The target is a DUF4937 domain-containing protein from Bacillaceae. The site is a mostly helical surface where charged and polar side chains mix with a few hydrophobic ones.

Target sequence: MIIKKVICHVKDGMDQTFSTGQERWADLRECKGFIAQYGGWSKDNVANIIAFWNDYQSYDNFNNLDHDLIYKRTNQKESIESINVRVEDINVRDSMYGIFINLQQSG

Starting antibody Fv: VH: QVQLVQSGAEVKKPGASVKVSCKASGYDDDYTSMNWVRQAPRQGLEWMGMIKTFEDEPRYAQKFKDRVTMTRDTSTSTVYMELSSLRSEDTAVYYCARTSSSEDLANALEYWGQGTLVTVSS VL: DIVMTQTPLSLSVTPGQPASISCRSSESLLYKEGKYRLYWYLHKPGQPPQLLIYLASKRASGVPDRFSGSGSGTDFTLKISRVEAEDVGVYYCMQLVQFPLTFGGGTKVEIK

A model of the two together, with the target as the first chain:
């Protein structure tokens, strides 16, 4: 399972522009292998986004073929001061198995 | 629109490297990718990899992953493809191809360079 | 990787006659509801490849209406209603549903 974490520092006064653009990421639900995405604000205009994908291939297909087309429609580039993206391949058979099952069932 | 102009033909010996350039002009859009496609004599088209305009992290076909490097110079709107450890089977015409930013075309390879012949011979 | 299989490998066509090229994928090319990321290219001698058809059935700008694409799932067809001398070249299908991008083996079209 792939976990993508995005930490986005949004420019002062542009949090609504960023949030409105975030609605376009609803198209992720049509991407093969997409599981879920969650987002929220933390202090100082920091947007935190975490996404879950079935496997690296599904994530890689999205990232290379779909991401930039969706991102263009969001108009979020102008609202972003800085962005950090981390991608981890997680083995769900370890101690984390029960936690992920509960998240999927509550979703 | 977009015009892609590639560097000229090259002749290389086995074991050498080649670096092909592709300069984009006209249309300026940050949401495209530059792809590299080659055709060996009497063979089909083969995708080698891509580099996205928005990111500097390229994506390679598994076949080329250990020998290919793609880089971008944003100041000159130029993308480079370097293929190392050349073999005779790397003799091909190498094309750069840029995607359309139009959502209607859904990442079709719309714009192509003129091609660069690379000949690998001893 | 998605394997793209084209048939026939070559066609020899009398000018003005129809031609039909088949492309089969190892997996569904469904991208969104009713949309297939299947593309057709023509590679004429001495020129770079040229986009003909996108999303299985839509003609690219400037492509004559004698070219049409159809199909769904894993089976796609390019038709030329009346082959002209300028249509000579190698036709390739390509998929963009799954990375890496893959092409069919090509179909060479010649005039008798």
């Amino acid at each position: 399972m792939i976990i993508k974490k995005v930490i986005c520092h949004v420019k002062d006064g542009m949090d609504q522009t960023f949030s409105t653009g975030q609605e376009r990421w609803a198209d992720l639900r049509e991407c093969k292998g997409f599981i879920a995405q969650y987002g929220g604000w933390s202090k100082d205009n920091v947007a935190n986004i975490i996404a879950f994908w079935n496997d690296y291939q599904s994530y890689d297909n999205f990232n290379n073929l779909d991401h930039d087309l969706i991102y263009k429609r969001t108009n979020q580039k102008e609202s972003i001061e800085s962005i950090n993206v981390r991608v981890e391949d997680i083995n769900v058979r370890d101690s984390m198995y029960g936690i992920f099952i509960n998240l999927q069932q509550s979703g | 629109q977009v015009q892609l102009v590639q560097s000229g033909a090259e002749v290389k010996k086995p074991g050498a490297s080649v670096k092909v350039s592709c300069k984009a002009s006209g249309y300026d859009d940050d949401y495209t990718s530059m792809n590299w496609v080659r055709q060996a004599p009497r063979q089909g088209l083969e995708w080698m990899g891509m580099i996205k305009t928005f990111e500097d992290e390229p994506r390679y076909a598994q076949k080329f992953k250990d020998r290919v490097t793609m880089t971008r110079d944003t100041s000159t709107s130029t993308v480079y493809m370097e293929l190392s450890s050349l073999r005779s089977e790397d003799t091909a015409v190498y094309y750069c191809a840029r995607t359309s930013s139009s959502e209607d075309l859904a990442n079709a390879l719309e714009y192509w360079g003129q091609g660069t012949l690379v000949t690998v011979s001893s | 990787d998605i394997v793209m299989t084209q048939t026939p490998l070559s066609l020899s066509v009398t000018p003005g006659q129809p031609a039909s090229i088949s492309c089969r994928s190892s997996e569904s090319l469904l991208y969104k509801e009713g949309k297939y990321r299947l593309y057709w290219y023509l590679h004429k001698p001495g020129q770079p490849p040229q986009l003909l058809i996108y999303l299985a059935s839509k003609r690219a700008s400037g492509v004559p209406d004698r070219f049409s694409g159809s199909g769904s799932g894993t089976d796609f067809t390019l038709k030329i209603s009346r082959v002209e001398a300028e249509d000579v070249g190698v036709y390739y299908c390509m998929q963009l549903v799954q990375f890496p991008l893959t092409f069919g083996g090509g179909t060479k079209v010649e005039i008798k």

Numbering is sequential along each chain. All structures and binding changes described here are computed predictions, not observations. Each round modifies the parent, the best design so far, and changes carry forward only where stated.

With heavy-chain Y31K and light-chain Y31N, predicted affinity falls sharply. The heavy-chain tyrosine lies against target Tyr71 and Lys72, while the light-chain one grazes target Glu30 and Asp66. The variant cannot be placed reliably on the target. Replacing a ring with a positive charge near Lys72 may be costly, but neither change is isolated.

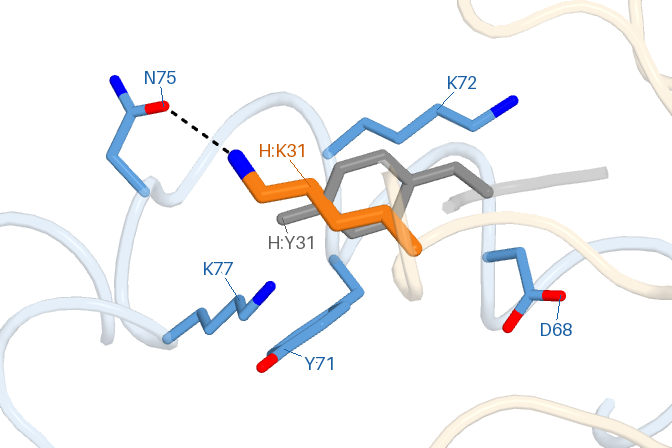
Heavy-chain Y31K, old side chain gray and new orange, with target Asp68, Tyr71, Lys72, Asn75 and Lys77 in blue. Throughout, dashed lines are the polar contacts of just the one model drawn; only those that persist from model to model count as bonds in the text.

The next changes are heavy-chain S101R and light-chain L101E, and the modelled hold is about the same. Arg101 hydrogen-bonds to target Lys72 through its backbone, replacing serine's bond, and Glu101 sits closer to target Leu65 than leucine does. Heavy-chain Asp29 loses its salt bridge to Lys72, so gains and losses may cancel.

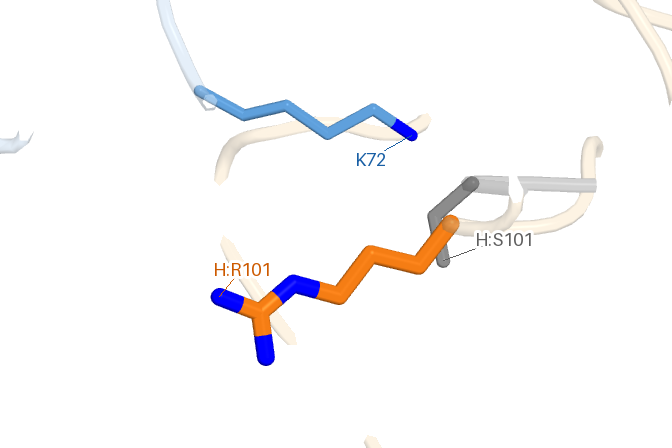
Heavy-chain S101R with target Lys72.

The variant with heavy-chain D30E and E55N has a tighter predicted grip and becomes the parent. Glu30 keeps the salt bridge to target Lys77 and, one methylene longer, also packs against it. Asn55 gives up a marginal contact with target Asn63, while heavy-chain Tyr31 and Phe54 settle against target Asp68. Glutamate's reach may help, though either change could be responsible.

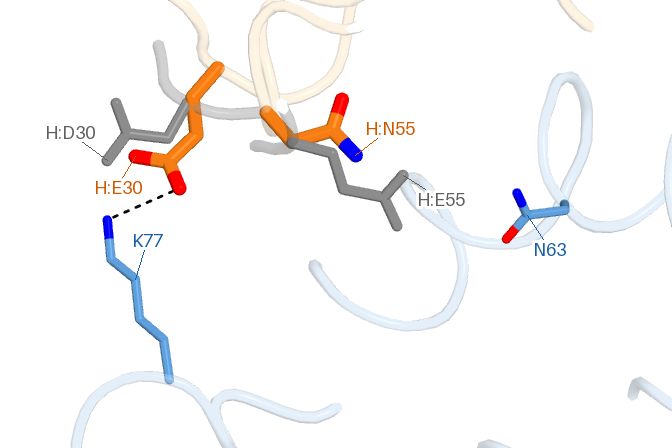
Heavy-chain D30E and E55N with target Asn63 and Lys77.

Modelling suggests that heavy-chain A106L scarcely affects recognition. Alanine makes no lasting contact, and leucine only brushes target Leu69, probably burying too little surface to matter.

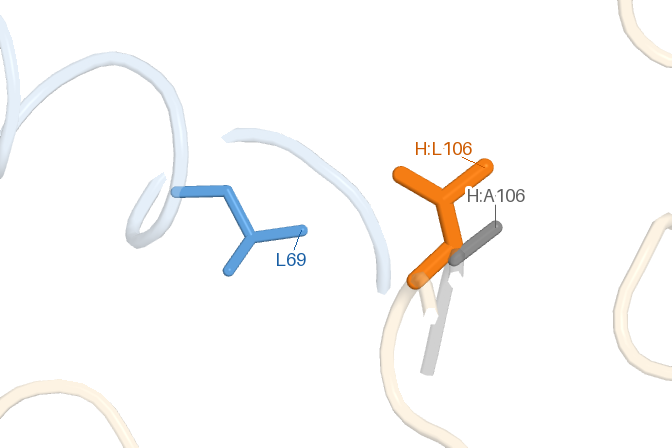
Heavy-chain A106L with target Leu69.

In the light-chain F99V mutant, predicted binding is enhanced, and the change is kept. The parent's phenylalanine, in CDR-L3, rests on target Asn64 and Leu65. Valine meets target Asp60 and Leu65, and its backbone hydrogen-bonds to target Gln57 and Asn61. Light-chain Arg37 also regains a bond to the Leu65 backbone. The smaller side chain plausibly lets the loop approach the helix.

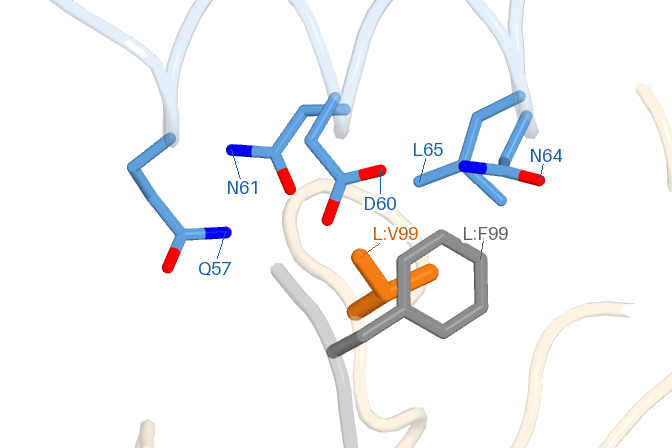
Light-chain F99V with target Gln57, Asp60, Asn61, Asn64 and Leu65.

With heavy-chain S101G, affinity is expected to stay roughly level. In this parent, the hydrogen bond to target Lys72 comes from the serine's backbone, which glycine also supplies.

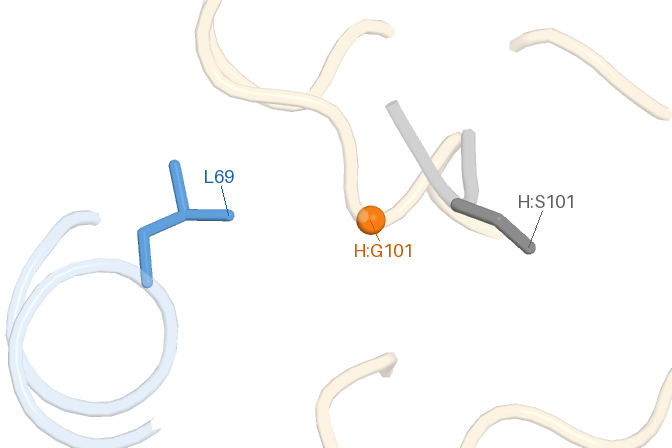
Heavy-chain S101G with target Leu69.

The next round makes heavy-chain Y31F, leaving the computed hold essentially unchanged. Both rings lie against target Tyr71 and Lys72, so the hydroxyl appears dispensable.

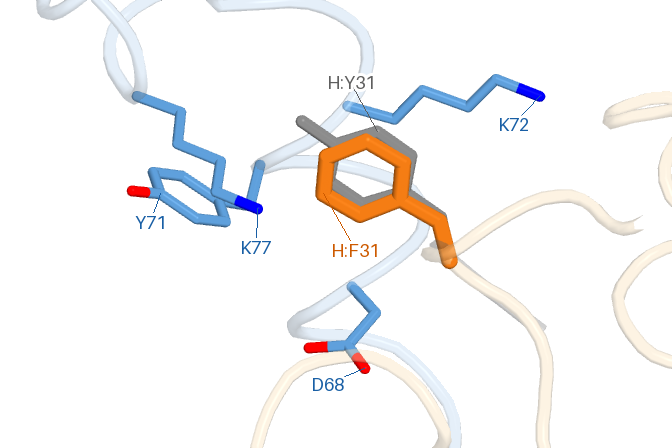
Heavy-chain Y31F with target Asp68, Tyr71, Lys72 and Lys77.

The variant combining heavy-chain Y31F and F54L is predicted to grip more tightly, and both changes carry forward. Phe31 adds target Asp68 to its contacts, while position 54 trades Asp68 for target Lys77 and stays on target Tyr71. Since Y31F alone is neutral, the gain probably comes from leucine, alone or together with Phe31, fitting better around Tyr71.

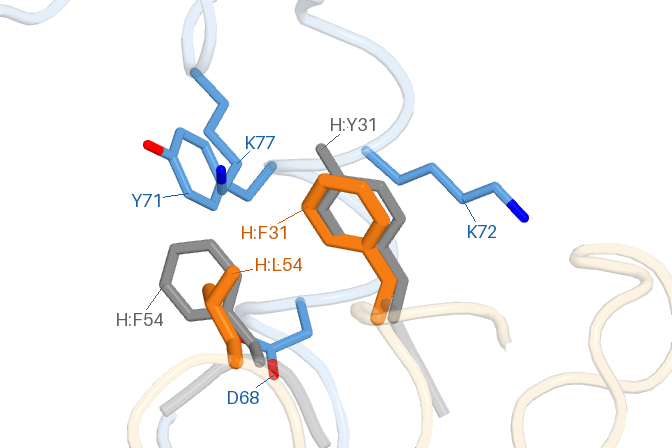
Heavy-chain Y31F and F54L with target Asp68, Tyr71, Lys72 and Lys77.

Modelling suggests that heavy-chain F31Y with light-chain Y31F leaves recognition much as it is. The restored heavy-chain tyrosine keeps target Tyr71 and Lys72 but cedes target Asp68 to heavy-chain Leu54. The light-chain ring still skims target Glu30 and Asp66. Either aromatic seems acceptable at both positions.

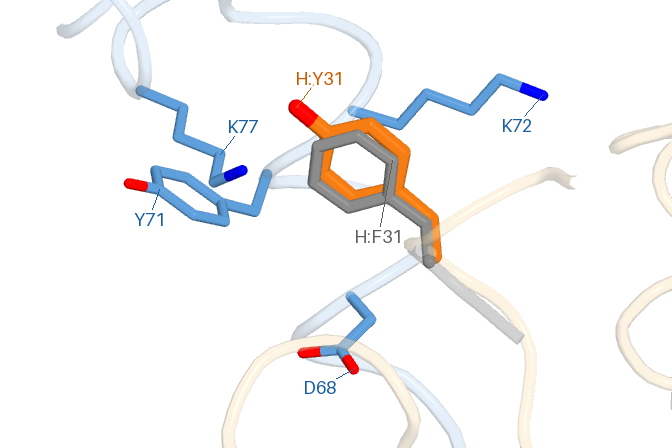
Heavy-chain F31Y with target Asp68, Tyr71, Lys72 and Lys77.

In the mutant carrying heavy-chain T32V and light-chain K35I, predicted binding is preserved. Neither position engages the target consistently before or after, so the added hydrophobic surface presumably goes unused.

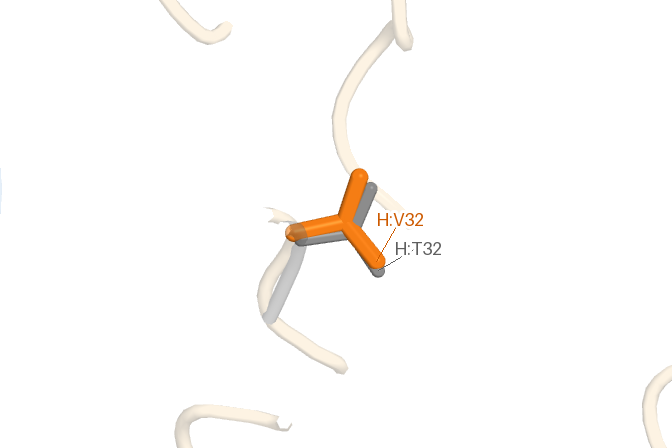
Heavy-chain T32V, with no target residue near enough to draw.

With light-chain Y31F and L96H, affinity is expected to decrease. Phe31 retains only a faint contact with target Glu30. His96 still lies against target Leu65, but light-chain Arg37 loses its bond to that residue's backbone. Because light-chain Y31F is tolerated in an earlier pairing, the likelier cause is polar histidine against a hydrophobic side chain.

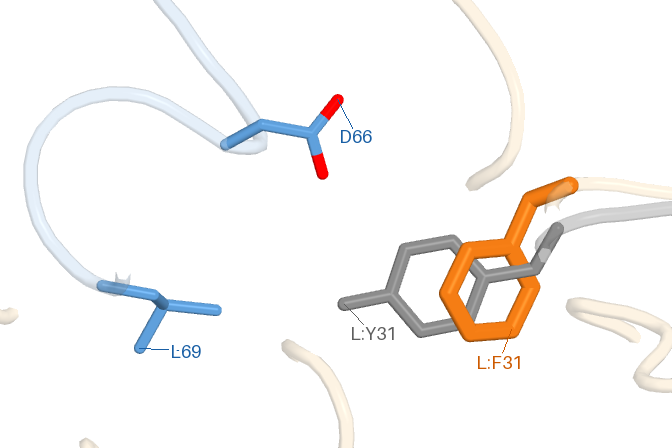
Light-chain Y31F with target Asp66 and Leu69.

The next changes are light-chain Y31D and V97L, and the modelled hold loosens. Leu97, like valine, just reaches target Asn61 and Leu65. Asp31 loses the ring's glancing contacts with target Glu30, Asp66 and Leu69. Light-chain Lys32 switches its salt bridge from Glu30 to Asp66, and light-chain Arg37 again loses its hydrogen bond. A carboxylate near this acidic patch may displace the loop, although the changes are not separated.

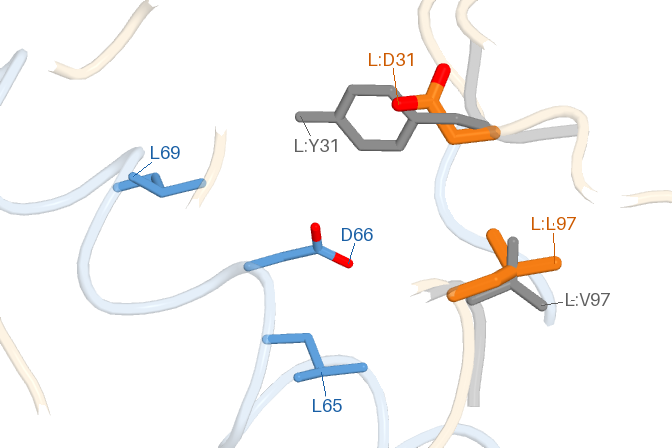
Light-chain V97L and Y31D with target Leu65, Asp66 and Leu69.

The variant with heavy-chain K52I and S101R has a far looser predicted grip. Lys52 forms a salt bridge with target Asp68 and hydrogen-bonds to the backbone of target Asn63, and isoleucine can do neither. Arg101 keeps the backbone bond to target Lys72 and is tolerated in an earlier round, which points to the lost lysine.

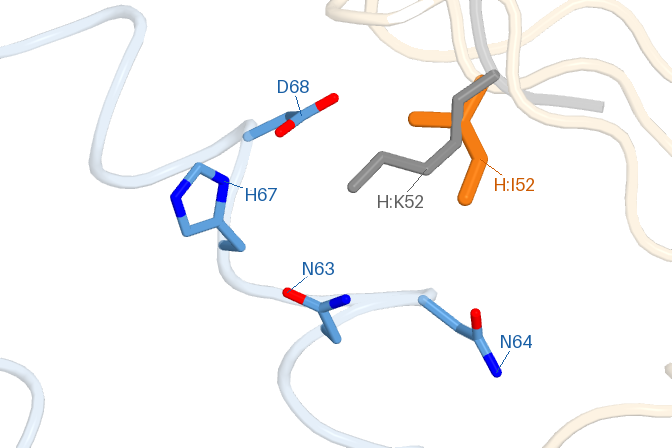
Heavy-chain K52I with target Asn63, Asn64, His67 and Asp68.

Modelling suggests that heavy-chain E103P with light-chain V97T has little effect on recognition. Proline keeps glutamate's packing against target Lys72 and Arg73, and heavy-chain Asp104 takes over the Arg73 salt bridge, perhaps compensating. Thr97 remains at the fringe of target Asn61 and Leu65.

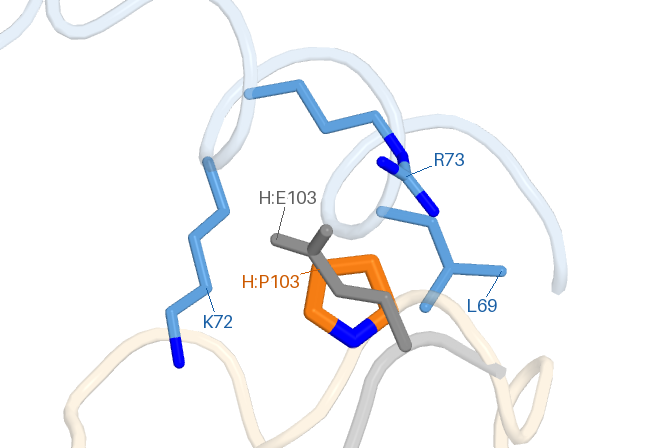
Heavy-chain E103P with target Leu69, Lys72 and Arg73.

In the mutant with heavy-chain D29L and light-chain K32R, computed binding is maintained. Leu29 forfeits the salt bridge to target Lys72. Arg32 pairs with target Glu30 as lysine does, but avoids lysine's close approach to the like charge of target Arg73. These effects may offset each other, or both may be small.

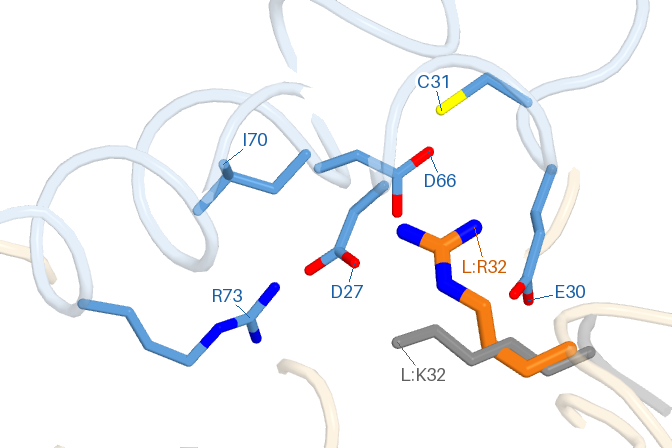
Light-chain K32R with target Asp27, Glu30, Asp66 and Arg73.

With light-chain E27I, predicted affinity stays about where it is. Glutamate only grazes target Lys32, so little seems to be lost when isoleucine drops that contact.

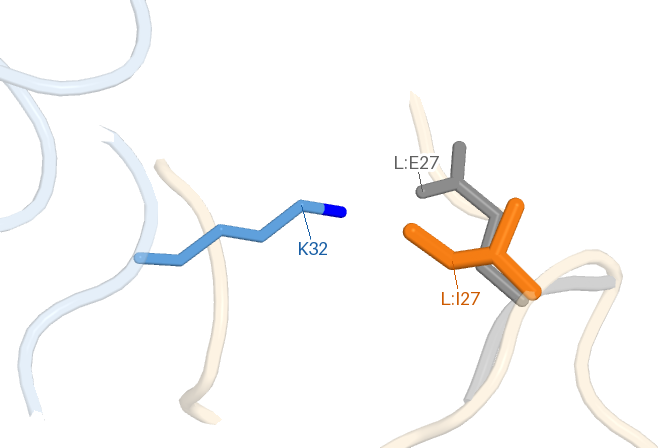
Light-chain E27I with target Lys32.

The next change is heavy-chain E103Y, and the modelled hold is much the same. Glutamate packs against target Lys72 and Arg73 and forms a salt bridge with the latter, whereas tyrosine lies against target Leu69 and Arg73. Ring packing may substitute for the charge pair.

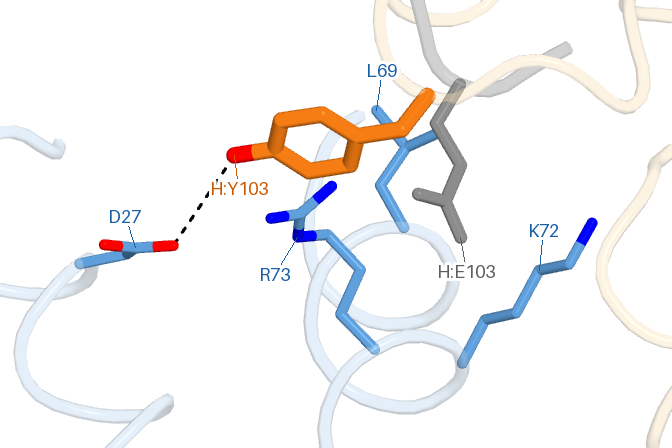
Heavy-chain E103Y with target Asp27, Leu69, Lys72 and Arg73.

The best design overall carries heavy-chain D30E, Y31F, F54L and E55N with light-chain F99V. It is predicted to bind far better than the starting antibody, and its interface is modelled with confidence.

Final sequence: VH: QVQLVQSGAEVKKPGASVKVSCKASGYDDEFTSMNWVRQAPRQGLEWMGMIKTLNDEPRYAQKFKDRVTMTRDTSTSTVYMELSSLRSEDTAVYYCARTSSSEDLANALEYWGQGTLVTVSS VL: DIVMTQTPLSLSVTPGQPASISCRSSESLLYKEGKYRLYWYLHKPGQPPQLLIYLASKRASGVPDRFSGSGSGTDFTLKISRVEAEDVGVYYCMQLVQVPLTFGGGTKVEIK

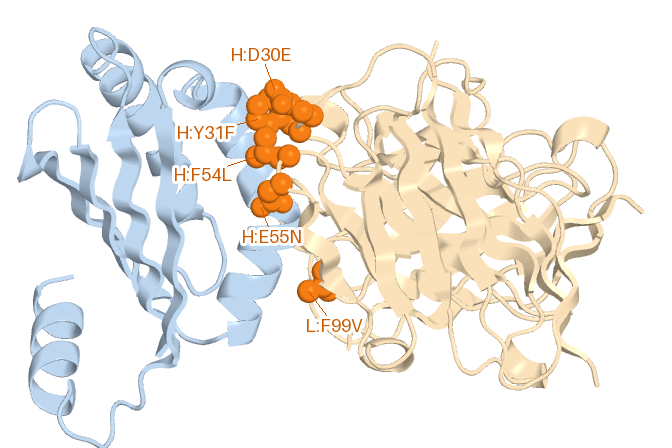
The whole final complex, target pale blue and binder pale orange, with side chains that differ from the start as orange spheres.

The predictions favor a binder that matches this site's charges while covering target Leu65 and Tyr71. On the heavy chain, they favor lysine at 52 to link target Asn63 and Asp68, an aromatic ring at 31 and leucine at 54 around Tyr71. Glutamate at 30, facing target Lys77, is favored together with asparagine at 55. On the light chain, they favor compact valine at 99, with its backbone bonded to target Gln57 and Asn61, and probably leucine at 96 against Leu65 and an aromatic at 31. Heavy-chain Arg59 and light-chain Arg37 pair with target Asp60 and Asp66, respectively, although neither is varied.

Heavy-chain positions 101 and 103 accept quite different side chains, and adding hydrophobic residues at the margins brings no predicted gain. The changes to avoid, all inferred from paired substitutions, are removing heavy-chain Lys52, replacing either chain's ring at 31 with a charged or small polar residue, and placing a polar side chain at light-chain 96.